Student: The target is an NlpC/P60 family protein from an unclassified Roseivivax, possibly a single domain of it: MQWSDEWIGLRYAEGARGPHAFDCLGLFIALQKARHGREIPDPACSIQQAVRRRVVAGMKASGDWLPVDRPEAGDALLFRVGRHAVHVGYCLGPRLMLHTEREGPGSVIEDFTFEPWRARLNGVFRFNA

The starting binder is a nanobody, numbered sequentially along its chain: QVQLVESGGGSVQAGGSLRLSCAASGVTSSIRPMGWFRQAPGKQREFVAAIMWRSGLTYYADSVKGRFTITRDNAKNTMYLQMDSLKPEDTAVYYCNAQARRGYYETYDYWGQGTQVTVSS

A model of the two together, with the target as the first chain:
Amino acid sequence: MQWSDEWIGLRYAEGARGPHAFDCLGLFIALQKARHGREIPDPACSIQQAVRRRVVAGMKASGDWLPVDRPEAGDALLFRVGRHAVHVGYCLGPRLMLHTEREGPGSVIEDFTFEPWRARLNGVFRFNA
Amino acid sequence: QVQLVESGGGSVQAGGSLRLSCAASGVTSSIRPMGWFRQAPGKQREFVAAIMWRSGLTYYADSVKGRFTITRDNAKNTMYLQMDSLKPEDTAVYYCNAQARRGYYETYDYWGQGTQVTVSS
């Protein structure tokens, strides 16, 4: 039985950090904790796009998350949606991610090598502490 | 469909301990988080603690952190809430909750009947 099965079909709520609902960042943070024991600093703020930008900037600035060319399980997949929106997915392998989004059906596995995610991909980052 | 049955409630003096159990039956492979909520007289139902069914990742309300411990026995499909250092403010009906997936896009809440916890001064 795959570990990812319990993480599919979870409800979306903006700003939610689980377990009853998640947004994209909340799901990513929970997966890093559950799978790797990693803690990602998560600032308290009501404006969730500002929180997402700050968390991503902190990950890059820490030196713990390094840019990579080829996605691998556990990597952060960073997406740009429209002009300024930040979205994050948890990489499962070279083609698949586990993520959730506001207009989606809850948490799902999707192929990020297809549109619209292919065009939105803005970086792949790997933990190297 | 999922059925939840709580047990373990009762009366204790402040500073005492109780252990709540919630046994799950039915389509238990569909359960994602399980948890506890409570409702005191005249108040809204509030979150207490939860656990992700398979991974064991735990969540606690600030008011109970450090005093309550949630655990799961996989073999028995049973969740436990160990409540230590109980305070009169913990007096409430405690409800077991599970969120379960029905189909790829549908998630439903299931609730137990509730068990009374009374903490006297």

Tutor: All the structures and outcomes here are model predictions, and none has been tested experimentally.

Student: Is a gain, a loss or no change predicted from p.Ser55Gly/p.Tyr59His/p.Asp109Tyr?

Tutor: A large loss, with no reliable pose. In the starting binder, CDR2's Ser55 hydrogen-bonds to the target's Glu6, and Tyr59 lies against its Gly18 and Pro19. CDR3's Asp109 forms a salt bridge with the target's Arg11. All three change together, so none can be singled out, and the starting design remains the reference.

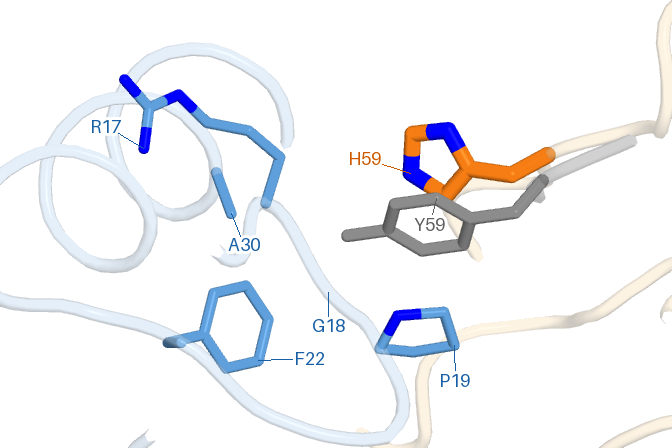
The p.Tyr59His site, laid onto the earlier pose near Gly18 and Pro19, with the old side chain gray, the new one orange and target residues blue. Dashes in these pictures mark polar contacts in a single prediction; the discussion ignores those that don't recur across predictions.

Student: If I tried p.Ser55Ile alone, what would you anticipate for binding?

Tutor: A predicted improvement. Serine's hydrogen bonds to the target's Glu6 give way to isoleucine resting against Glu6 and Trp7. Nearby, the binder's Arg32 gains a salt bridge to Glu6 and Met52 reaches the target's Phe22, though Arg54 loses a backbone hydrogen bond. Nonpolar contact beside the tryptophan seems worth more than the polar bonds surrendered. This mutant becomes the reference.

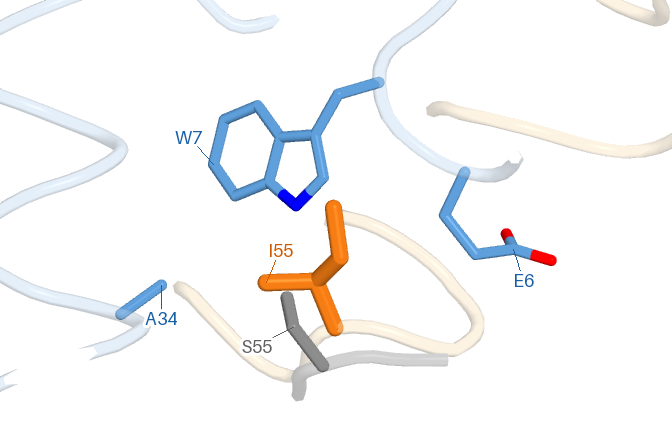
The p.Ser55Ile substitution beside the target's Glu6, Trp7 and Ala34.

Student: Is p.Leu57Ile/p.Tyr59Arg/p.Asp109Glu expected to hurt or help binding?

Tutor: It is expected to hurt badly, and no dependable pose emerges. In the reference, CDR2's Leu57 leans on the target's helix at Ala30, Lys33 and Ala34. The mutant reshapes that side chain, puts a charge where Tyr59 meets the target's Pro19, and lengthens the acid that pairs with its Arg11. Any of these could be responsible.

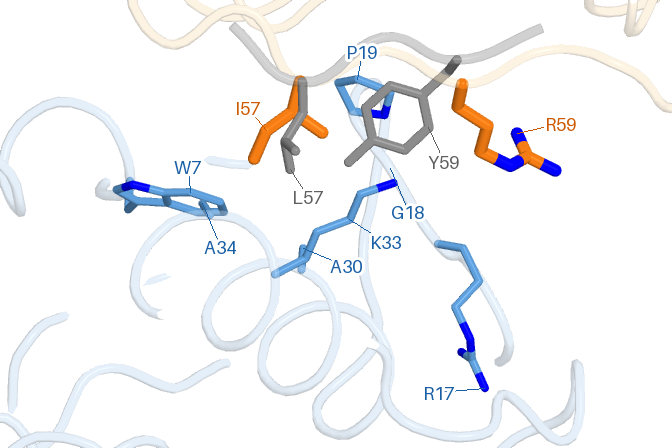
The p.Leu57Ile/p.Tyr59Arg substitutions, with target residues including Pro19, Ala30, Lys33 and Ala34.

Student: Is the p.Tyr59Glu/p.Gln99Thr version predicted to be a better binder than the reference?

Tutor: No, a poorer one. Glu59 keeps contact with the target's Gly18 and hydrogen-bonds to the His20 backbone, but leaves Pro19. In CDR3, Gln99 touched the target's Arg11 and His20, whereas Thr99 hydrogen-bonds to Arg11 and leaves His20. The binder's Arg32 also loses its salt bridge. The new hydrogen bonds apparently fail to repay these losses.

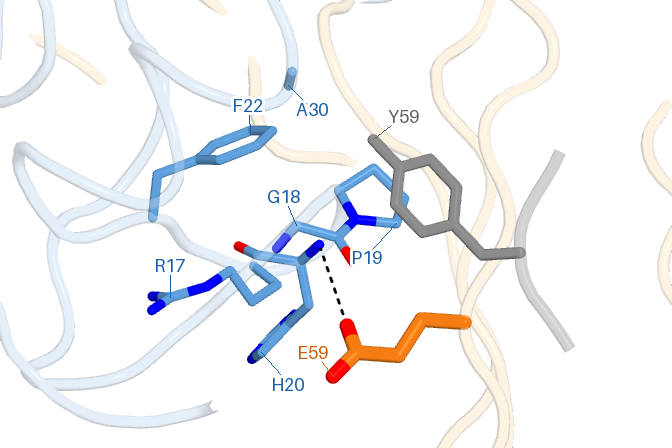
The p.Tyr59Glu substitution near the target's Gly18, Pro19 and His20.

Student: Does p.Asp109Ser tend to improve or spoil binding in the predictions?

Tutor: It tends to spoil it severely, leaving no trustworthy pose. Serine is neutral and cannot replace aspartate's salt bridge with the target's Arg11. As the only substitution, it suggests that this reference depends on that charge pair.

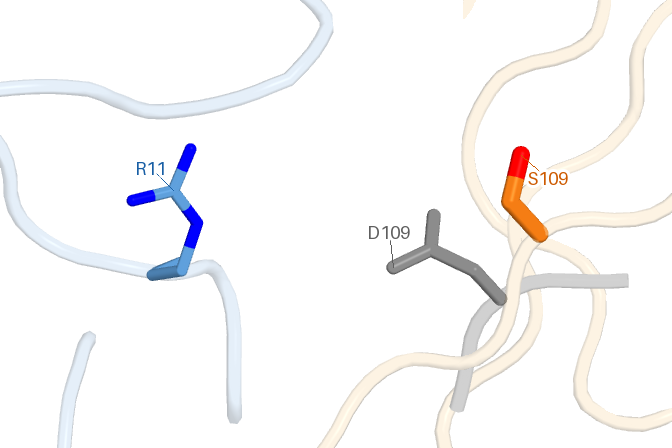
The p.Asp109Ser substitution and the target's Arg11.

Student: What about p.Leu57Ile by itself: a computed gain, loss or no change?

Tutor: A large computed loss, again without a credible pose. Isoleucine is as hydrophobic as leucine but branches closer to the backbone, which may fit poorly against the target's Ala30, Lys33 and Ala34. This substitution alone could account for the decline of the earlier mutant containing it.

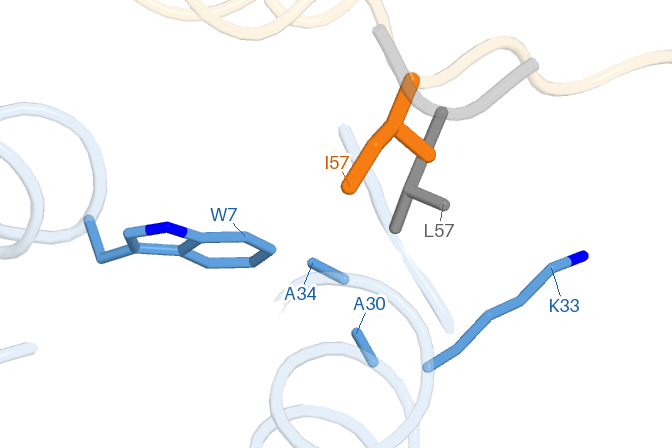
The p.Leu57Ile substitution beside the target's Trp7, Ala30, Lys33 and Ala34.

Student: What would you expect for binding from p.Gln99Glu/p.Gly103Ser/p.Tyr104Leu, all in CDR3?

Tutor: A predicted improvement. Glu99 turns glutamine's neutral contact with the target's Arg11 into a salt bridge. Leu104 settles against the target's Ile8, which tyrosine only grazed, while position 103 makes no lasting contact either way. Charge pairing and nonpolar fit are both plausible causes, but they cannot be separated. All three substitutions enter the reference.

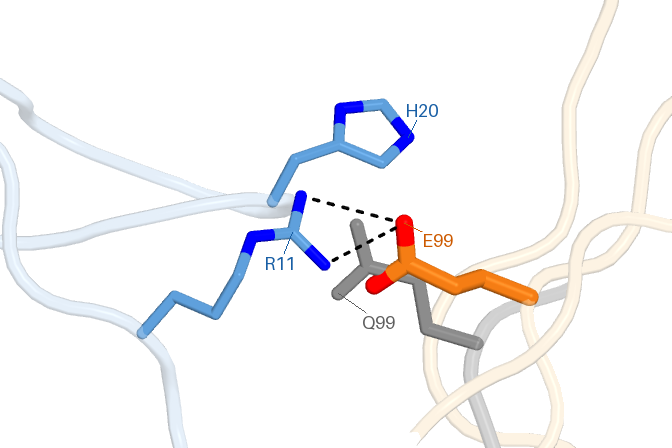
The p.Gln99Glu substitution with the target's Arg11 and His20.

Student: Should p.Arg32Tyr/p.Tyr59Ser/p.Thr107Met hurt or help, according to the predictions?

Tutor: It should hurt greatly, and the binder finds no convincing placement. In the reference, CDR1's Arg32 hydrogen-bonds to the backbone of the target's Ile8 and lies along Leu10, while CDR3's Thr107 hydrogen-bonds to its Arg11. Both bonding groups are replaced, and Ser59 offers no ring for the target's Pro19, so the blame is unresolved.

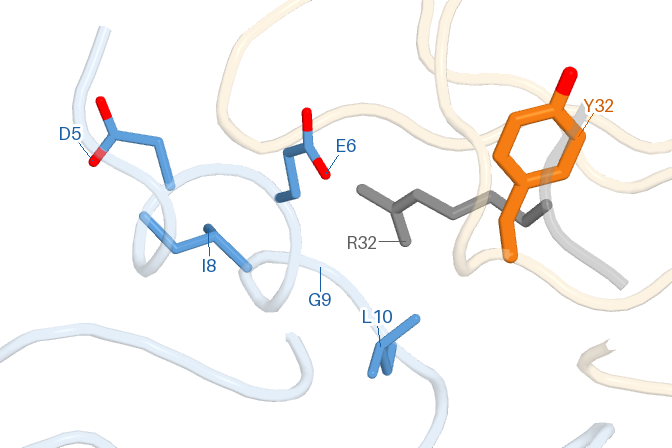
The p.Arg32Tyr substitution near the target's Ile8, Gly9 and Leu10.

Student: Does the p.Thr28Ile/p.Pro33Thr version, altered in CDR1, come out as a better binder than the reference?

Tutor: Yes, it is predicted to be the better binder. Position 28 has no persistent target contact before or after. Thr33 keeps proline's contact with the target's Pro19 but drops His20. The binder's Arg32 now hydrogen-bonds to the backbone of the target's Gly9, and Met52 reaches its Leu10. Removing proline might let the loop settle differently, though the contacts give no clear explanation. Both substitutions are carried forward.

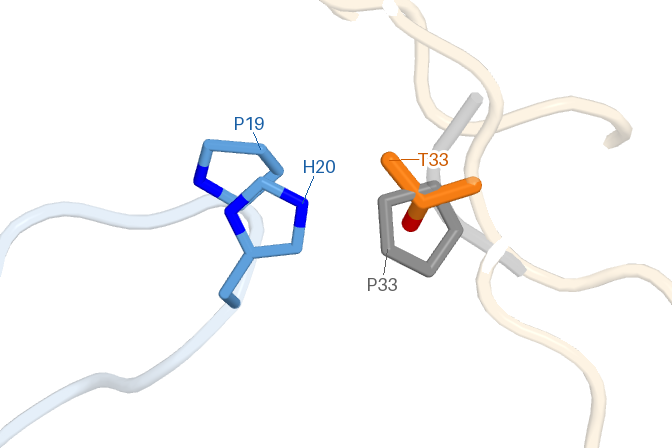
The p.Pro33Thr substitution beside the target's Pro19 and His20.

Student: Is p.Arg32Val/p.Ile55Leu/p.Arg101Trp likely to improve or spoil binding?

Tutor: It is predicted to spoil it badly, with no reliable pose. The binder's Arg32 and CDR3's Arg101 hydrogen-bond to the target's backbone at Gly9 and Ile8, respectively. Valine's side chain cannot donate such a bond, and tryptophan has a very different shape. Leu55 also changes the branching beside the target's Trp7, so the cause stays open.

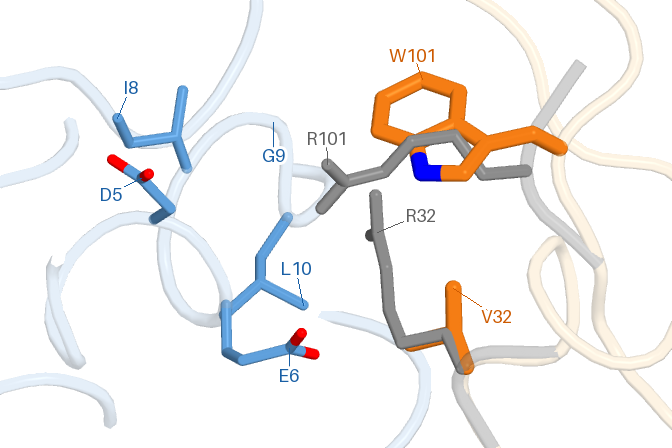
The p.Arg32Val/p.Arg101Trp substitutions, laid onto the earlier pose near the target's Ile8, Gly9 and Leu10.

Student: Gain, loss or no change in predicted binding from p.Arg32His/p.Tyr59Phe/p.Asn97Thr?

Tutor: A loss. His32 hydrogen-bonds to the backbone of the target's Glu6, abandoning arginine's contacts with Gly9 and Leu10. Phe59 retains the target's Gly18 and Pro19 and adds Phe22, while position 97 loses a faint touch on its His20. The binder's Met52 also slips off Leu10 and Pro19. Since the ring at 59 keeps its partners, I suspect position 32, though this mutant does not isolate it.

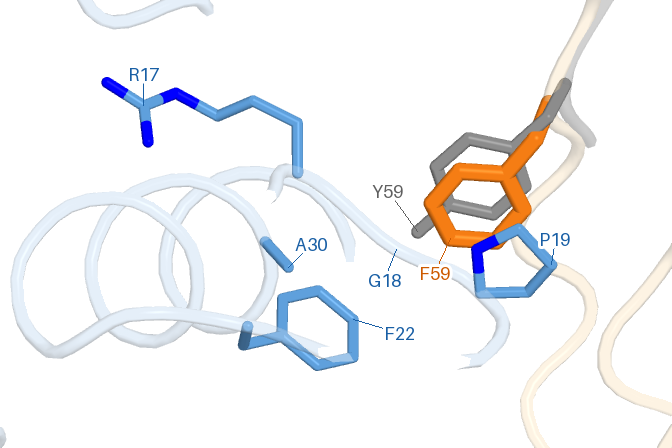
The p.Tyr59Phe substitution near the target's Gly18, Pro19 and Phe22.

Student: If the binder carried p.Tyr59Lys/p.Arg101Val, what would you anticipate?

Tutor: A steep predicted decline, without a dependable pose. A flexible, charged lysine replaces the ring on the target's Gly18 and Pro19, and valine cannot reproduce Arg101's hydrogen bond to the target's Ile8 backbone. Either change might be enough.

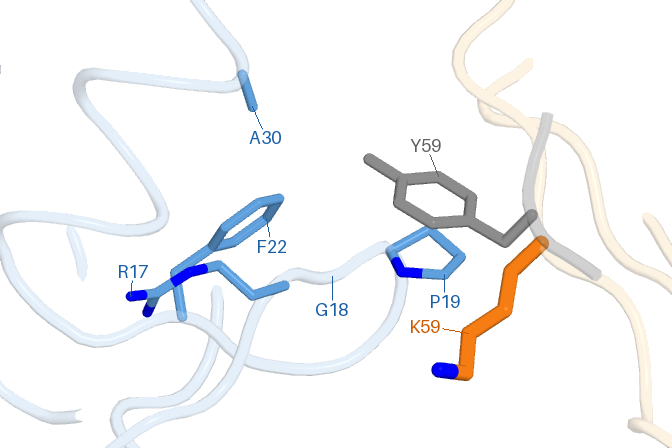
The p.Tyr59Lys substitution, with the target's Gly18 and Pro19 among the residues drawn.

Student: Does p.Leu57His/p.Glu99Leu/p.Tyr105Trp hurt or help the modelled binding?

Tutor: It hurts a great deal, and the pose becomes uncertain. His57 brings a polar ring to leucine's place on the target's helix, and Leu99 cannot form the salt bridge with the target's Arg11. Trp105 adds bulk where CDR3's tyrosine sits among the target's Ile8, Gly9, Pro105 and Val108. Their separate costs are unknown.

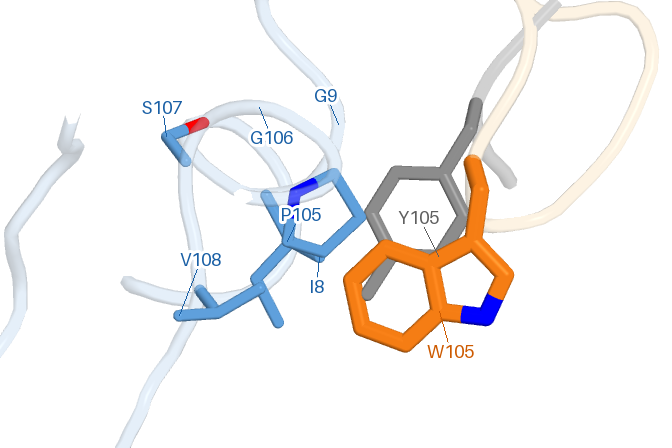
The p.Tyr105Trp substitution among the target's Ile8, Gly9, Pro105 and Val108.

Student: Is the p.Thr33Pro/p.Arg54Thr/p.Tyr105Thr version expected to bind better than the reference?

Tutor: No, it is expected to be far poorer. Pro33 regains the target's His20, but CDR2's Thr54 merely touches its Glu6, where arginine formed a salt bridge. Thr105 keeps none of tyrosine's contacts, and the binder's Arg32 shifts from the target's Gly9 and Leu10 to the Glu6 backbone. The lost charge pair and ring probably matter, although the proline may contribute too.

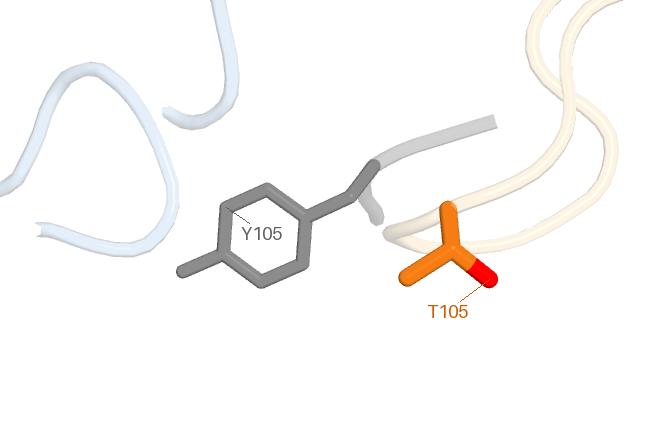
The p.Tyr105Thr site, with the old binder laid onto the new pose and no target residue close enough to be drawn.

Student: Does the reversion p.Ile55Ser tend to improve or spoil predicted binding?

Tutor: It tends to spoil it, by a wide margin. Serine recovers its hydrogen bonds to the target's Glu6 but gives up Trp7. The binder's Met52 moves from the target's Leu10 and Phe22 toward Glu6 and Trp7, and Arg32 loses its bond to the target's Gly9. Isoleucine thus appears both to cover Trp7 and to keep neighboring side chains well placed.

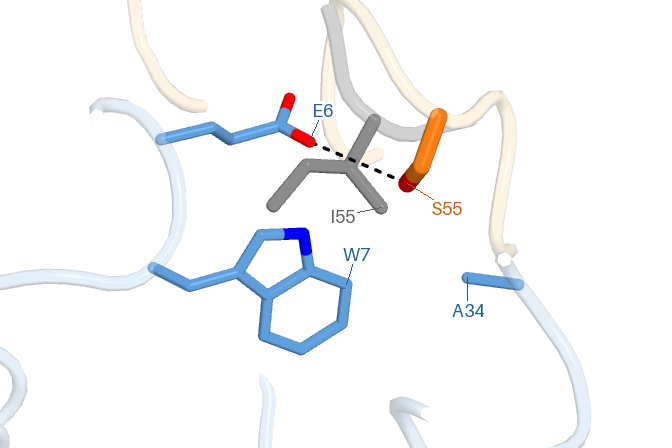
The p.Ile55Ser substitution beside the target's Glu6, Trp7 and Ala34.

Student: Do the predictions give a gain, a loss or no change for p.Arg32Thr?

Tutor: A large loss. Arginine lay along the target's Leu10 and hydrogen-bonded to the Gly9 backbone, whereas threonine makes no lasting contact. The binder's Ala50 also leaves the target's Pro19. This lone substitution suggests that arginine's reach and hydrogen-bonding tip are needed, consistent with the mutants carrying tyrosine, valine or histidine here.

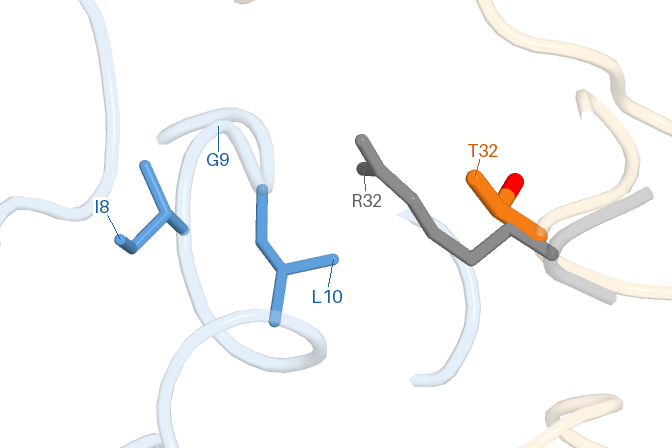
The p.Arg32Thr substitution near the target's Ile8, Gly9 and Leu10.

Student: What outcome for binding would you anticipate from p.Tyr59Gln?

Tutor: A large predicted decline. Glutamine still touches the target's Gly18 and Pro19, so the local contacts alone do not explain it. Elsewhere, the binder's Met52, Leu57 and Glu99 lose contact with the target's Phe22, Ala34 and His20, respectively. A flat aromatic ring may seat against proline better than a flexible amide does, steadying the surrounding interface.

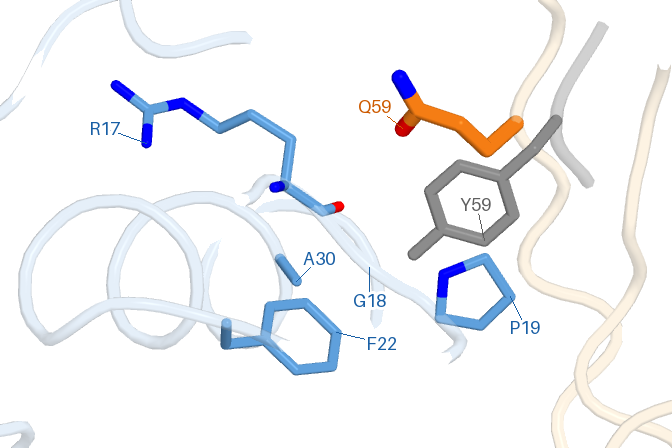
The p.Tyr59Gln substitution near the target's Gly18, Pro19 and Phe22.

Student: Is p.Ala50Trp/p.Tyr59Met predicted to hurt or help?

Tutor: To hurt severely, with no credible pose. Both CDR2 positions meet the target's Pro19 in the reference. Tryptophan may crowd the space alanine occupies, while methionine preserves nonpolar character but lacks the ring. The two effects cannot be told apart.

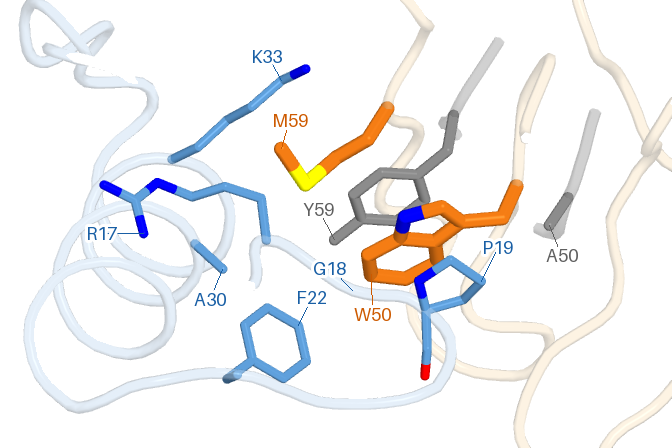
The p.Ala50Trp/p.Tyr59Met substitutions, with target residues including Gly18, Pro19 and Phe22.

Student: Which design is best overall?

Tutor: The one carrying p.Thr28Ile/p.Pro33Thr/p.Ser55Ile/p.Gln99Glu/p.Gly103Ser/p.Tyr104Leu. It is predicted to bind far better than the starting design, and its interface is modelled with confidence.

Its sequence is: QVQLVESGGGSVQAGGSLRLSCAASGVISSIRTMGWFRQAPGKQREFVAAIMWRIGLTYYADSVKGRFTITRDNAKNTMYLQMDSLKPEDTAVYYCNAEARRSLYETYDYWGQGTQVTVSS

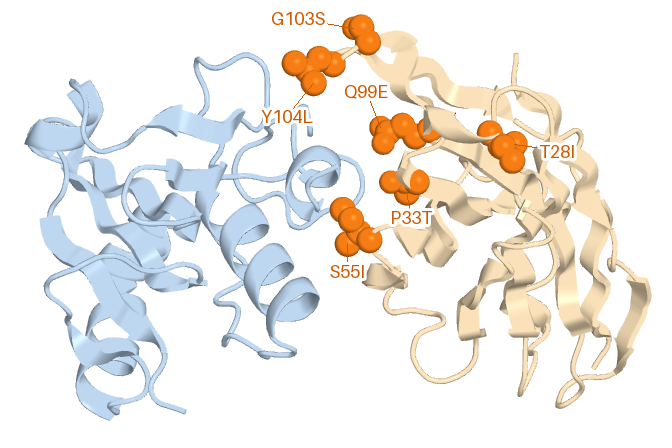
The whole final complex, with the target pale blue, the binder pale orange and side chains that differ from the start as orange spheres.

Student: So what does this target want from a binder?

Tutor: The predictions favor well-shaped nonpolar contacts flanked by charged and polar ones. Single substitutions give the firmest support to the binder's Ile55 against the target's Trp7, Leu57 on the helix spanning Ala30 to Ala34, Tyr59 over Gly18 and Pro19, and Arg32 reaching the Gly9 backbone. They also favor keeping Asp109, which paired with the target's Arg11 in earlier references, although Glu99 supplies that salt bridge in the final model.

Less direct evidence favors an acid at binder position 99 and Thr107 for the target's Arg11, Arg54 for its Glu6, and Arg101 for its Ile8 backbone. Leu104 and Tyr105 suit the patch around the target's Ile8, while the small Thr33 and Ala50 join Met52 around its Pro19.

The predictions argue against shortening Arg32, putting serine at 55 or 109, and removing the ring at 59. Even a conservative swap deserves caution, as isoleucine is favored at 55 yet costly at 57.